Antibody substitutions at a mixed polar and nonpolar site on ribosomal protein L14e

A surface that mixes nonpolar side chains with charges and exposed backbone asks two things of a binder: to cover the greasy parts, and to replace the hydrogen bonds that polar groups lose when water leaves. This is the problem facing an antibody Fv against 50S ribosomal protein L14e from a Candidatus Bathyarchaeota archaeon. All structures and outcomes here come from model predictions, not from experiments.

Target sequence: MPRDVLRPGRICMITRGRDRGKKCVIVGVVDDSHVLVTGPKELNGVKRGRKNIIHLMPLDETVKIRVNSRDETVLAAIEKSGLKQFMTELVRIEKPR

Starting design: VH: QVQLQQSGAEVKKPGESLKISCEASGYTFTSYMIGWVRQMPGKGLEWMGIIDPGDSATRYSPPFQGQVTITADRSITTAYLEWSSLKASDTAMYYCARTNPKSGFLTYAPWGQGTLVTVSS VL: DIQMTQSPDSLAVSLGERATINCESSQTLRYSSSGRNYLAWYQQKPGQPPKLLISWGSTRASGVPDRFSGSGSGTSFTLTISSLQAEDVAVYYCQQTYVPPTTFGQGTRLEIK

Structure prediction before any mutation:
């Protein structure tokens, strides 16, 4: 995923590990292959943490946040965008939209 | 100049193990990912999977998940593709290729020269 | 997974004439935020590894002759060789780079008529 897509505010589906199928918001870029994401945990159980970009599938949806926004700010942005239910729904094993 | 040098051709019997190599040079090994691509005789390109040498994270295409293992050794800037038990259907040319991020994620340049693996009784 | 379908499977074109190869994806390869198309084209000559020709749907890689051009957007893409040369005999593959697993079209064999 190029940096013009994998930026703070991008919503992704997690494709590996215990959180597979859950959605997250990118909150920062760590390096060329890693980003910092959150569900946030309070919303859908996805803890704030580092992910390799090969384990993410970007979705069309975004929220407006600043780099490294706290989870409470991210949650507020999700609510303001009307995406709260969207963030809690599991993604089918299908192409991203 | 960036180069990927693959190990030589292999002739194997079914049930044998195999580990082929892809030695990288001319760039910072941990800054780019290495993918593996299969091409069966007379057939097209099939993406097998990718490794990030920086953290050893891997992703496999579904048909290859559990069928092969992709690894990397940072100390000798080398990626590997390994079978624990070869099948005749594994007969193919295998390419490693480096990601070329300026041309898009998972776009590959350069490619190794290929390793021909022949598995027959 | 995103399916990539090329047409035709094979093509014979006279030297100096125009060759056109099509590639269709099962879903869009364009992100609305960037406007970019995550589609690459490769050339594979006999006995050689693939070589990157086009990225981003339409951007020529370094050293690729001007006669190669890529066009299209979304789900439908075209590789055009404006004046076929003898050295262009190869199999051509499109590749989606939109999401893992990255997938290739089945290939189009180009021959001199």
């Amino acid at each position: 995923m190029p940096r013009d897509v994998l930026r703070p505010g991008r919503i992704c589906m997690i494709t590996r590990g215990r959180d597979r199928g859950k959605k997250c918001v990118i909150v920062g870029v760590v390096d060329d292959s890693h980003v910092l994401v959150t569900g946030p945990k309070e919303l859908n159980g996805v803890k704030r943490g580092r992910k390799n970009i090969i384990h993410l599938m970007p979705l069309d949806e975004t929220v407006k946040i600043r780099v490294n926004s706290r989870d409470e700010t991210v949650l507020a942005a999700i609510e303001k965008s009307g995406l709260k239910q969207f963030m809690t729904e599991l993604v089918r094993i299908e192409k991203p939209r | 100049q960036v180069q990927l040098q693959q190990s030589g051709a292999e002739v194997k019997k079914p049930g044998e193990s195999l580990k082929i190599s892809c030695e990288a040079s001319g760039y910072t090994f941990t800054s780019y990912m290495i993918g593996w691509v299969r091409q069966m005789p007379g057939k097209g390109l099939e993406w097998m999977g990718i490794i990030d040498p920086g953290d050893s994270a891997t992703r496999y295409s579904p048909p290859f998940q559990g069928q092969v293992t992709i690894t990397a050794d940072r100390s000798i800037t080398t990626a590997y593709l390994e079978w624990s038990s070869l099948k005749a259907s594994d007969t193919a040319m295998y390419y490693c290729a480096r990601t070329n991020p300026k041309s898009g994620f998972l776009t590959y340049a350069p490619w190794g020269q290929g390793t021909l693996v022949t598995v027959s009784s | 997974d995103i399916q990539m379908t090329q047409s035709p499977d094979s093509l014979a074109v006279s030297l100096g004439e125009r060759a056109t190869i099509n590639c269709e994806s099962s879903q869009t390869l364009r992100y609305s935020s960037s406007g970019r198309n995550y589609l690459a084209w490769y050339q594979q000559k006999p006995g050689q590894p693939p070589k990157l020709l086009i990225s981003w749907g339409s951007t020529r890689a370094s050293g690729v002759p001007d006669r190669f051009s890529g066009s299209g957007s979304g789900t439908s893409f075209t590789l055009t060789i404006s004046s076929l040369q003898a050295e262009d005999v190869a199999v051509y593959y499109c590749q989606q780079t939109y999401v893992p697993p990255t997938t290739f079209g089945q290939g189009t064999r180009l021959e001199i008529k």

The prefixes H: and L: mark the antibody's heavy and light chains, and unprefixed residues belong to the target. Numbering is sequential along each chain. Each mutant is built on and compared with the current lead, initially the starting design, and its substitutions are kept only if it becomes the new lead.

L:S32L gives a predicted loss. L:Ser32, in CDR-L1, has no stable contact with the target, and the leucine mutant cannot be placed reliably, so the contacts do not explain the result.

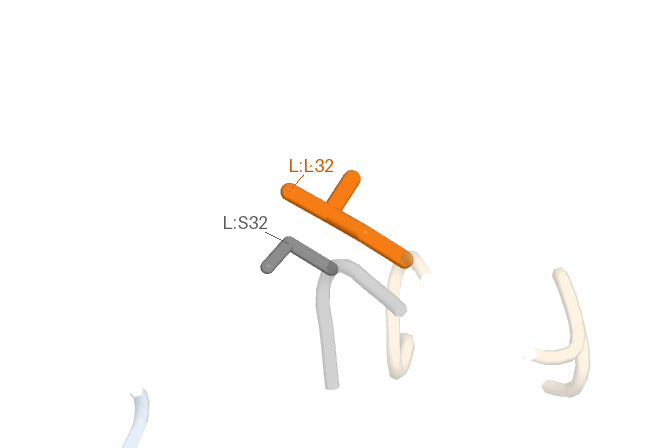
L:S32L, with the old side chain gray and the new one orange; target residues, blue in these close-ups, are too distant to appear here. The close-ups each come from a single predicted structure, whose polar contacts are dashed; only those that persist from model to model count as bonds in the text.

L:S34R, in the same loop, causes a large predicted loss. The serine rests against target Asp4, whereas the mutant has no dependable binding pose. Arginine beside aspartate looks attractive, but it may be too bulky here, or may compete with L:Arg36, which already pairs with Asp4.

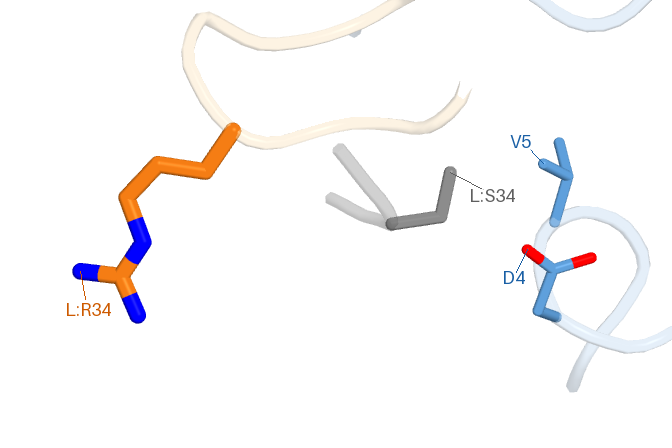
L:S34R overlaid on the earlier design's pose, with target Asp4 and Val5.

With H:S103N, the prediction is essentially unchanged. Neither serine nor asparagine at this CDR-H3 position holds a contact. Elsewhere, L:Tyr38 and L:Trp56 lose their packing against target Pro2, apparently at little cost.

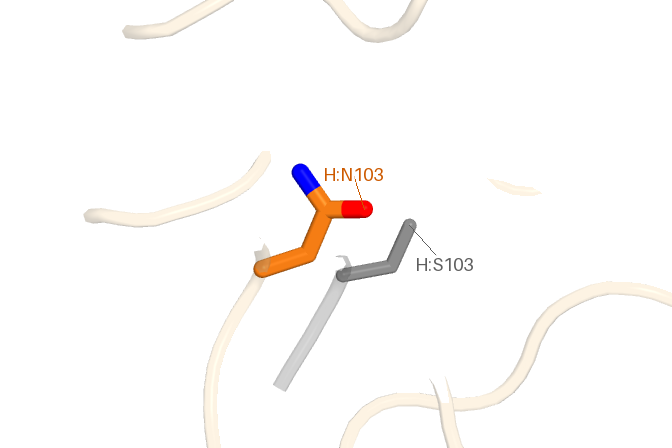
H:S103N, with no target residue near enough to draw.

A large predicted loss follows from H:R59F. In CDR-H2, the arginine lies against target Thr15 and Ile54 and hydrogen-bonds to the Ile54 backbone. Phenylalanine offers nonpolar surface but cannot donate that bond, which may be why the mutant's pose is uncertain.

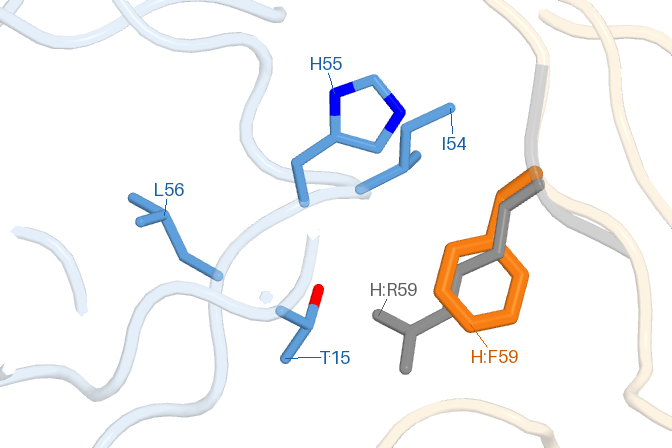
H:R59F overlaid on the earlier design's pose, with target Thr15, Ile54, His55 and Leu56.

L:Y38L brings a large predicted loss. This CDR-L1 tyrosine meets both demands of the site, covering target Pro2 and Val5 while hydrogen-bonding to Asp4. No reliable pose emerges with leucine, plausibly because it lacks both the broad ring and the hydroxyl.

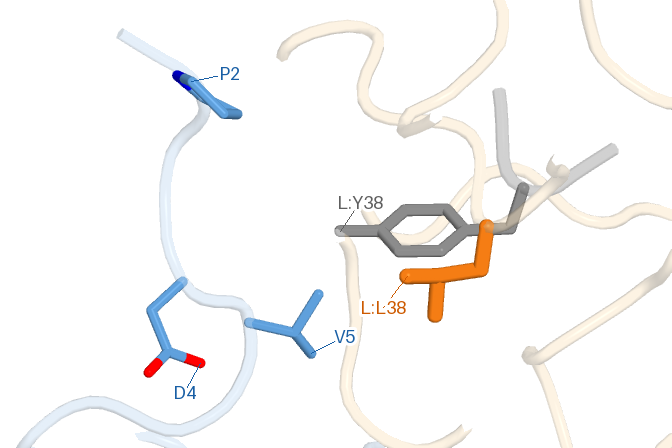
L:Y38L beside target Pro2, Asp4 and Val5.

For L:Q27E, the predicted loss is large. The CDR-L1 glutamine has no persistent target contact, yet the model cannot settle on a complex with glutamate. The added negative charge may matter, but the contacts offer no explanation.

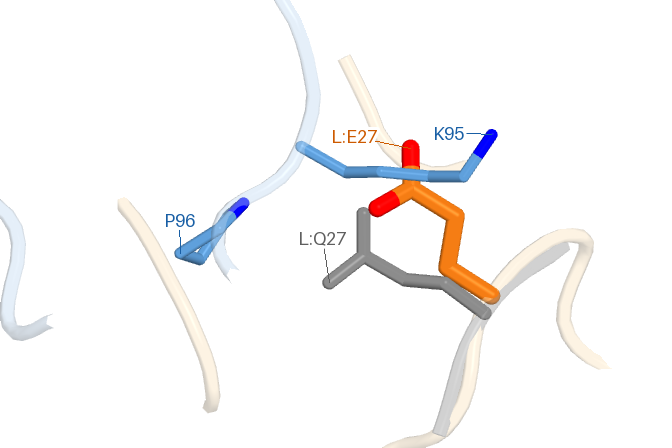
L:Q27E overlaid on the earlier design's pose, with target Lys95 and Pro96.

Together, H:D52L, H:A57H and L:Y38I produce a predicted loss, and the antibody sits differently. H:Asp52 hydrogen-bonds to target Ser33 and Asn52, while its replacement leans on Met1. H:His57 keeps the alanine's contact with Ile54 but not with Asn52. L:Ile38 only grazes Asp60, giving up the tyrosine's hold on Pro2, Asp4 and Val5. Losing directional bonds may let the pose shift, though no single substitution can be blamed.

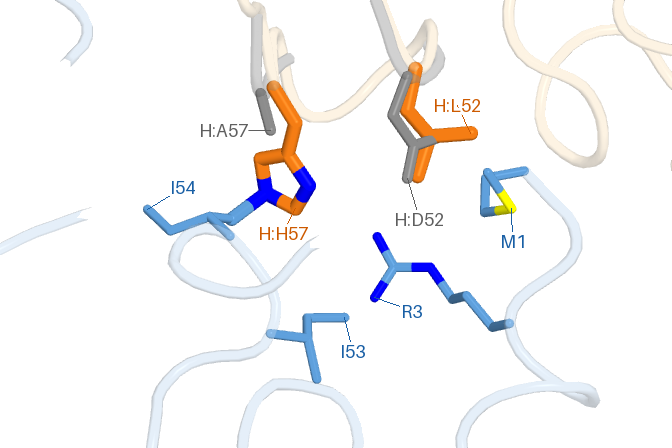
H:A57H and H:D52L, with the old binder overlaid on the new pose, near target Met1, Arg3, Ile53 and Ile54.

L:Y98W leads to a predicted loss. The CDR-L3 tyrosine only brushes target Asp60, and the mutant's placement is uncertain. The larger ring may fit poorly at this edge, but such a faint contact explains little.

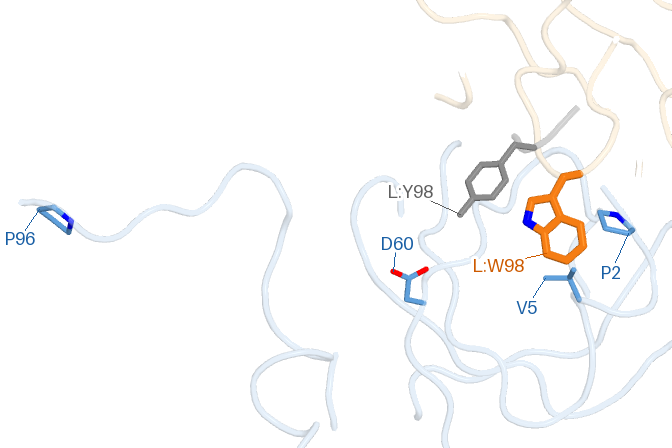
L:Y98W with target Pro2, Val5, Asp60 and Pro96.

Combining H:D52R, H:D55L and H:F105Y results in a large predicted loss, with no trustworthy pose. In the current lead, H:Asp52 hydrogen-bonds to target Ser33 and Asn52, H:Asp55 bonds to His34 and Asn52, and H:Phe105 covers Met1, Ile53 and Ile54. Dismantling that polar network could be responsible, as could bringing a hydroxyl into a nonpolar patch.

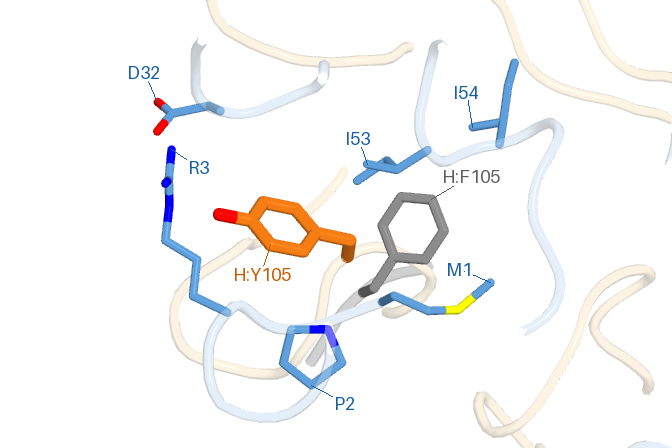
H:F105Y overlaid on the earlier design's pose, with target Met1, Pro2, Arg3, Asp32, Ile53 and Ile54.

H:P101F yields a large predicted gain and becomes the current lead. Neither proline nor phenylalanine steadily touches the target, but nearby H:Ser103 now meets Arg3. The benefit is probably indirect: removing proline's backbone constraint, or adding an aromatic ring, may give CDR-H3 a more suitable shape.

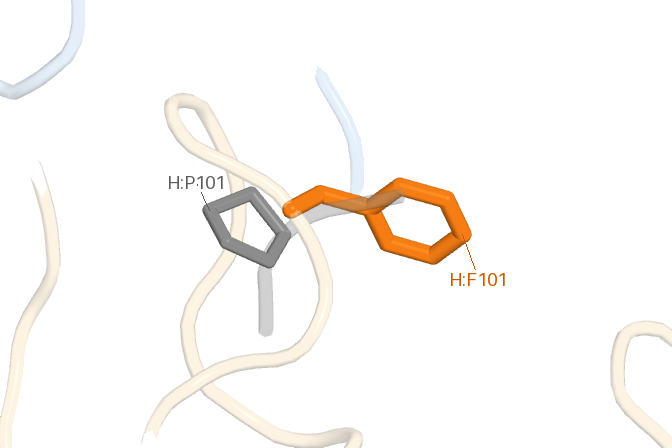
H:P101F, with no target residue close enough to show.

The mutant with H:A57T, H:R59V and L:Y98N shows a large predicted loss and cannot be positioned reliably. In the current lead, H:Ala57 sits against target Asn52, and L:Tyr98 skims Met1, Pro58 and Asp60. H:Arg59 contacts Thr15 and Ile54 and bonds to the backbone of Ile54 and Leu56. Valine's side chain cannot make those bonds, echoing H:R59F, although the other substitutions may contribute.

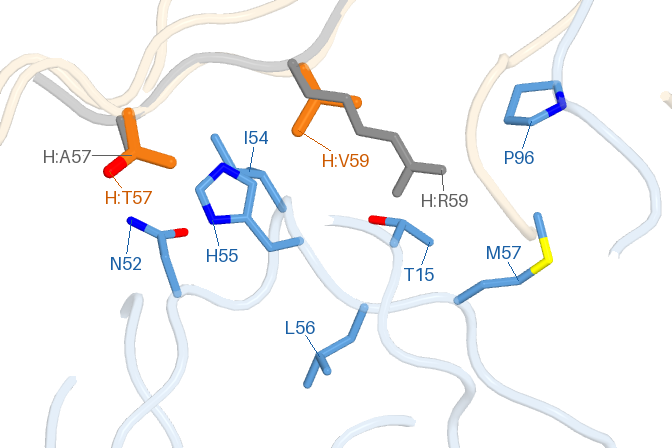
H:R59V and H:A57T overlaid on the earlier design's pose, with target residues including Thr15, Asn52, Ile54 and Leu56.

L:R36G incurs a large predicted loss. It removes the CDR-L1 salt bridge to target Asp4 and leaves the pose unresolved. The missing charge pair is a likely cause, and glycine may also loosen the loop.

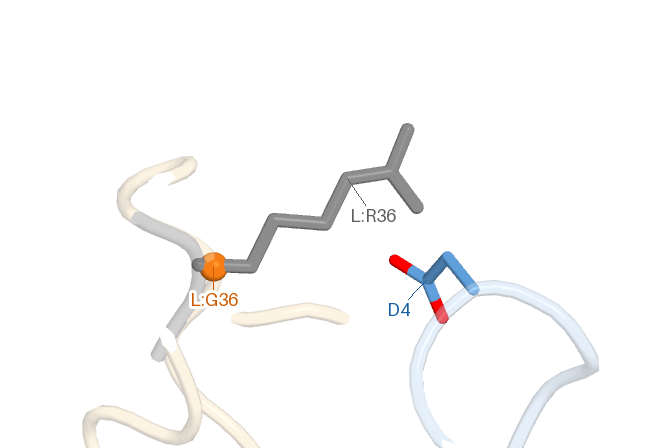
L:R36G overlaid on the earlier design's pose, with target Asp4.

L:V99T makes little predicted difference. The CDR-L3 valine lies against target Pro58, while the similarly shaped threonine only grazes Met57 and Pro58. Close nonpolar contact here seems dispensable.

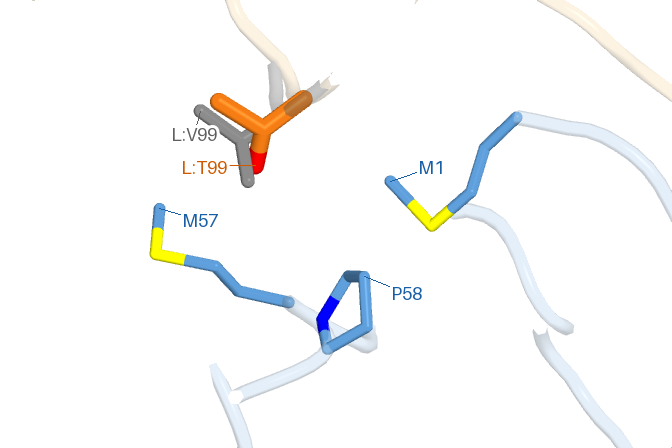
L:V99T near target Met1, Met57 and Pro58.

H:M33E, H:F105Y and L:Y31W together cause a large predicted loss, with no well-defined complex. All the replaced residues cover largely nonpolar surface: H:Met33 meets target Ser33, Ile53 and Ile54, H:Phe105 meets Met1 and the same isoleucines, and L:Tyr31 meets Val5 and Pro58. Burying glutamate against isoleucines is probably costly, but its effect cannot be separated from the ring changes.

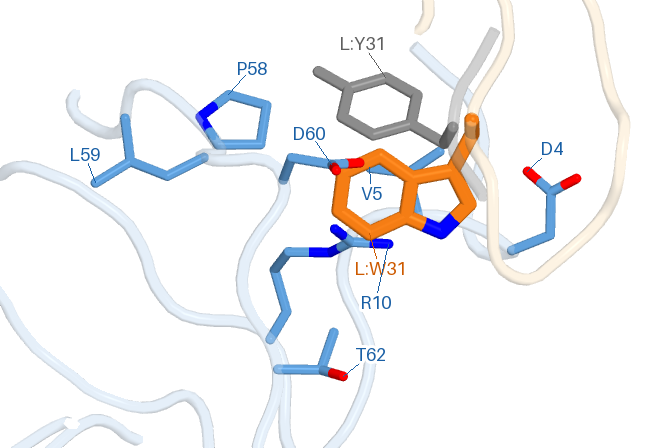
L:Y31W overlaid on the earlier design's pose, with target residues including Asp4, Val5, Arg10 and Pro58.

L:S32L, now in the presence of H:Phe101, leaves the prediction about level. The serine's faint contact with target Asp60 disappears, leucine finds no steady partner, and L:Tyr98 gains a hydrogen bond to Asp60. The contrast with its earlier predicted loss suggests that this substitution's effect depends on the rest of the design.

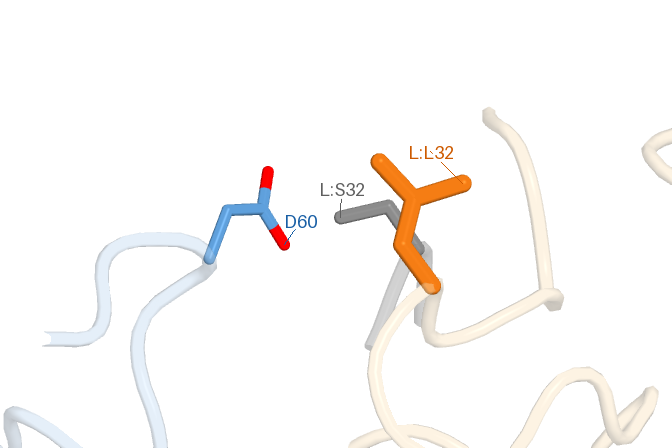
L:S32L with target Asp60.

Introducing H:S31N, H:M33F and L:S32L gives a predicted gain, and all three pass into the current lead. In CDR-H1, H:Phe33 keeps methionine's contacts with target Ser33, Ile53 and Ile54 and adds Met1. H:Asn31, like the serine before it, has no steady contact, nor does L:Leu32. Elsewhere, H:Ile50 gains Met1, H:Ser103 gains Asp32, and H:Phe105 leaves the isoleucines and touches Arg3. Fuller coverage by the new ring is a plausible cause, but no mutant isolates it.

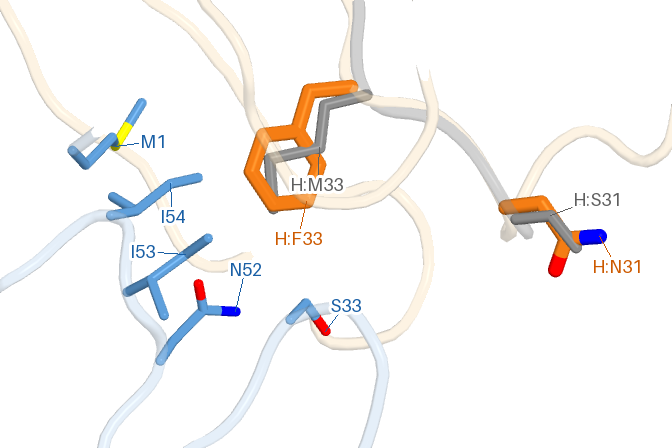
H:M33F and H:S31N with target Met1, Ser33, Asn52, Ile53 and Ile54.

The best design overall therefore carries H:S31N, H:M33F, H:P101F and L:S32L. It shows a large predicted gain over the start, and its interface is modelled with confidence.

Final design: VH: QVQLQQSGAEVKKPGESLKISCEASGYTFTNYFIGWVRQMPGKGLEWMGIIDPGDSATRYSPPFQGQVTITADRSITTAYLEWSSLKASDTAMYYCARTNFKSGFLTYAPWGQGTLVTVSS VL: DIQMTQSPDSLAVSLGERATINCESSQTLRYLSSGRNYLAWYQQKPGQPPKLLISWGSTRASGVPDRFSGSGSGTSFTLTISSLQAEDVAVYYCQQTYVPPTTFGQGTRLEIK

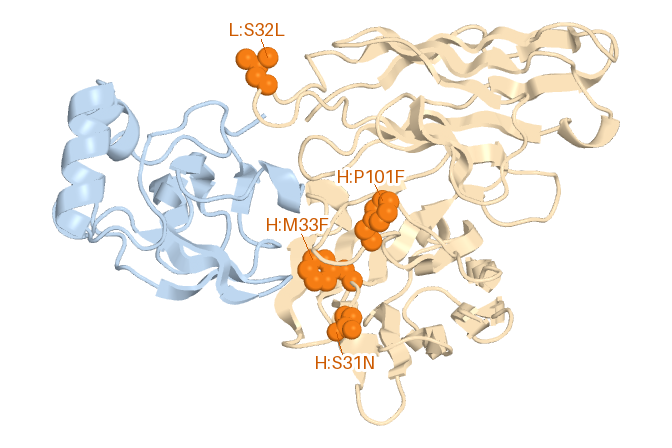
The whole final complex, with the target pale blue, the binder pale orange and side chains that differ from the start as orange spheres.

The predictions favor a binder that combines nonpolar cover with well-placed polar partners. On the heavy chain, H:Phe33 and H:Ile50 cover the patch around target Met1 and Ile54, with H:Leu106 and the light chain's L:Pro100 also against Met1. Beside them, the short carboxylates of H:Asp52 and H:Asp55 bond to Ser33, His34 and Asn52, H:Thr58 bonds to Arg16 and His55, and H:Arg59 provides a long donor for the target backbone. In CDR-H3, H:Phe101 is favored over proline despite making no steady contact.

On the light chain, the predictions favor holding target Asp4 with the positive charge of L:Arg36 and a hydrogen bond from L:Tyr38, whose ring joins L:Tyr31 over Pro2 and Val5. Conservative changes at H:Ser103 and L:Val99 appear tolerated. The predictions disfavor replacing the polar anchors with nonpolar side chains or glycine, as well as glutamate at L:Gln27, arginine at L:Ser34 and tryptophan at L:Tyr98. The case for keeping the CDR-H2 aspartates, and for keeping charge away from the isoleucines, is less certain because it rests on combined substitutions.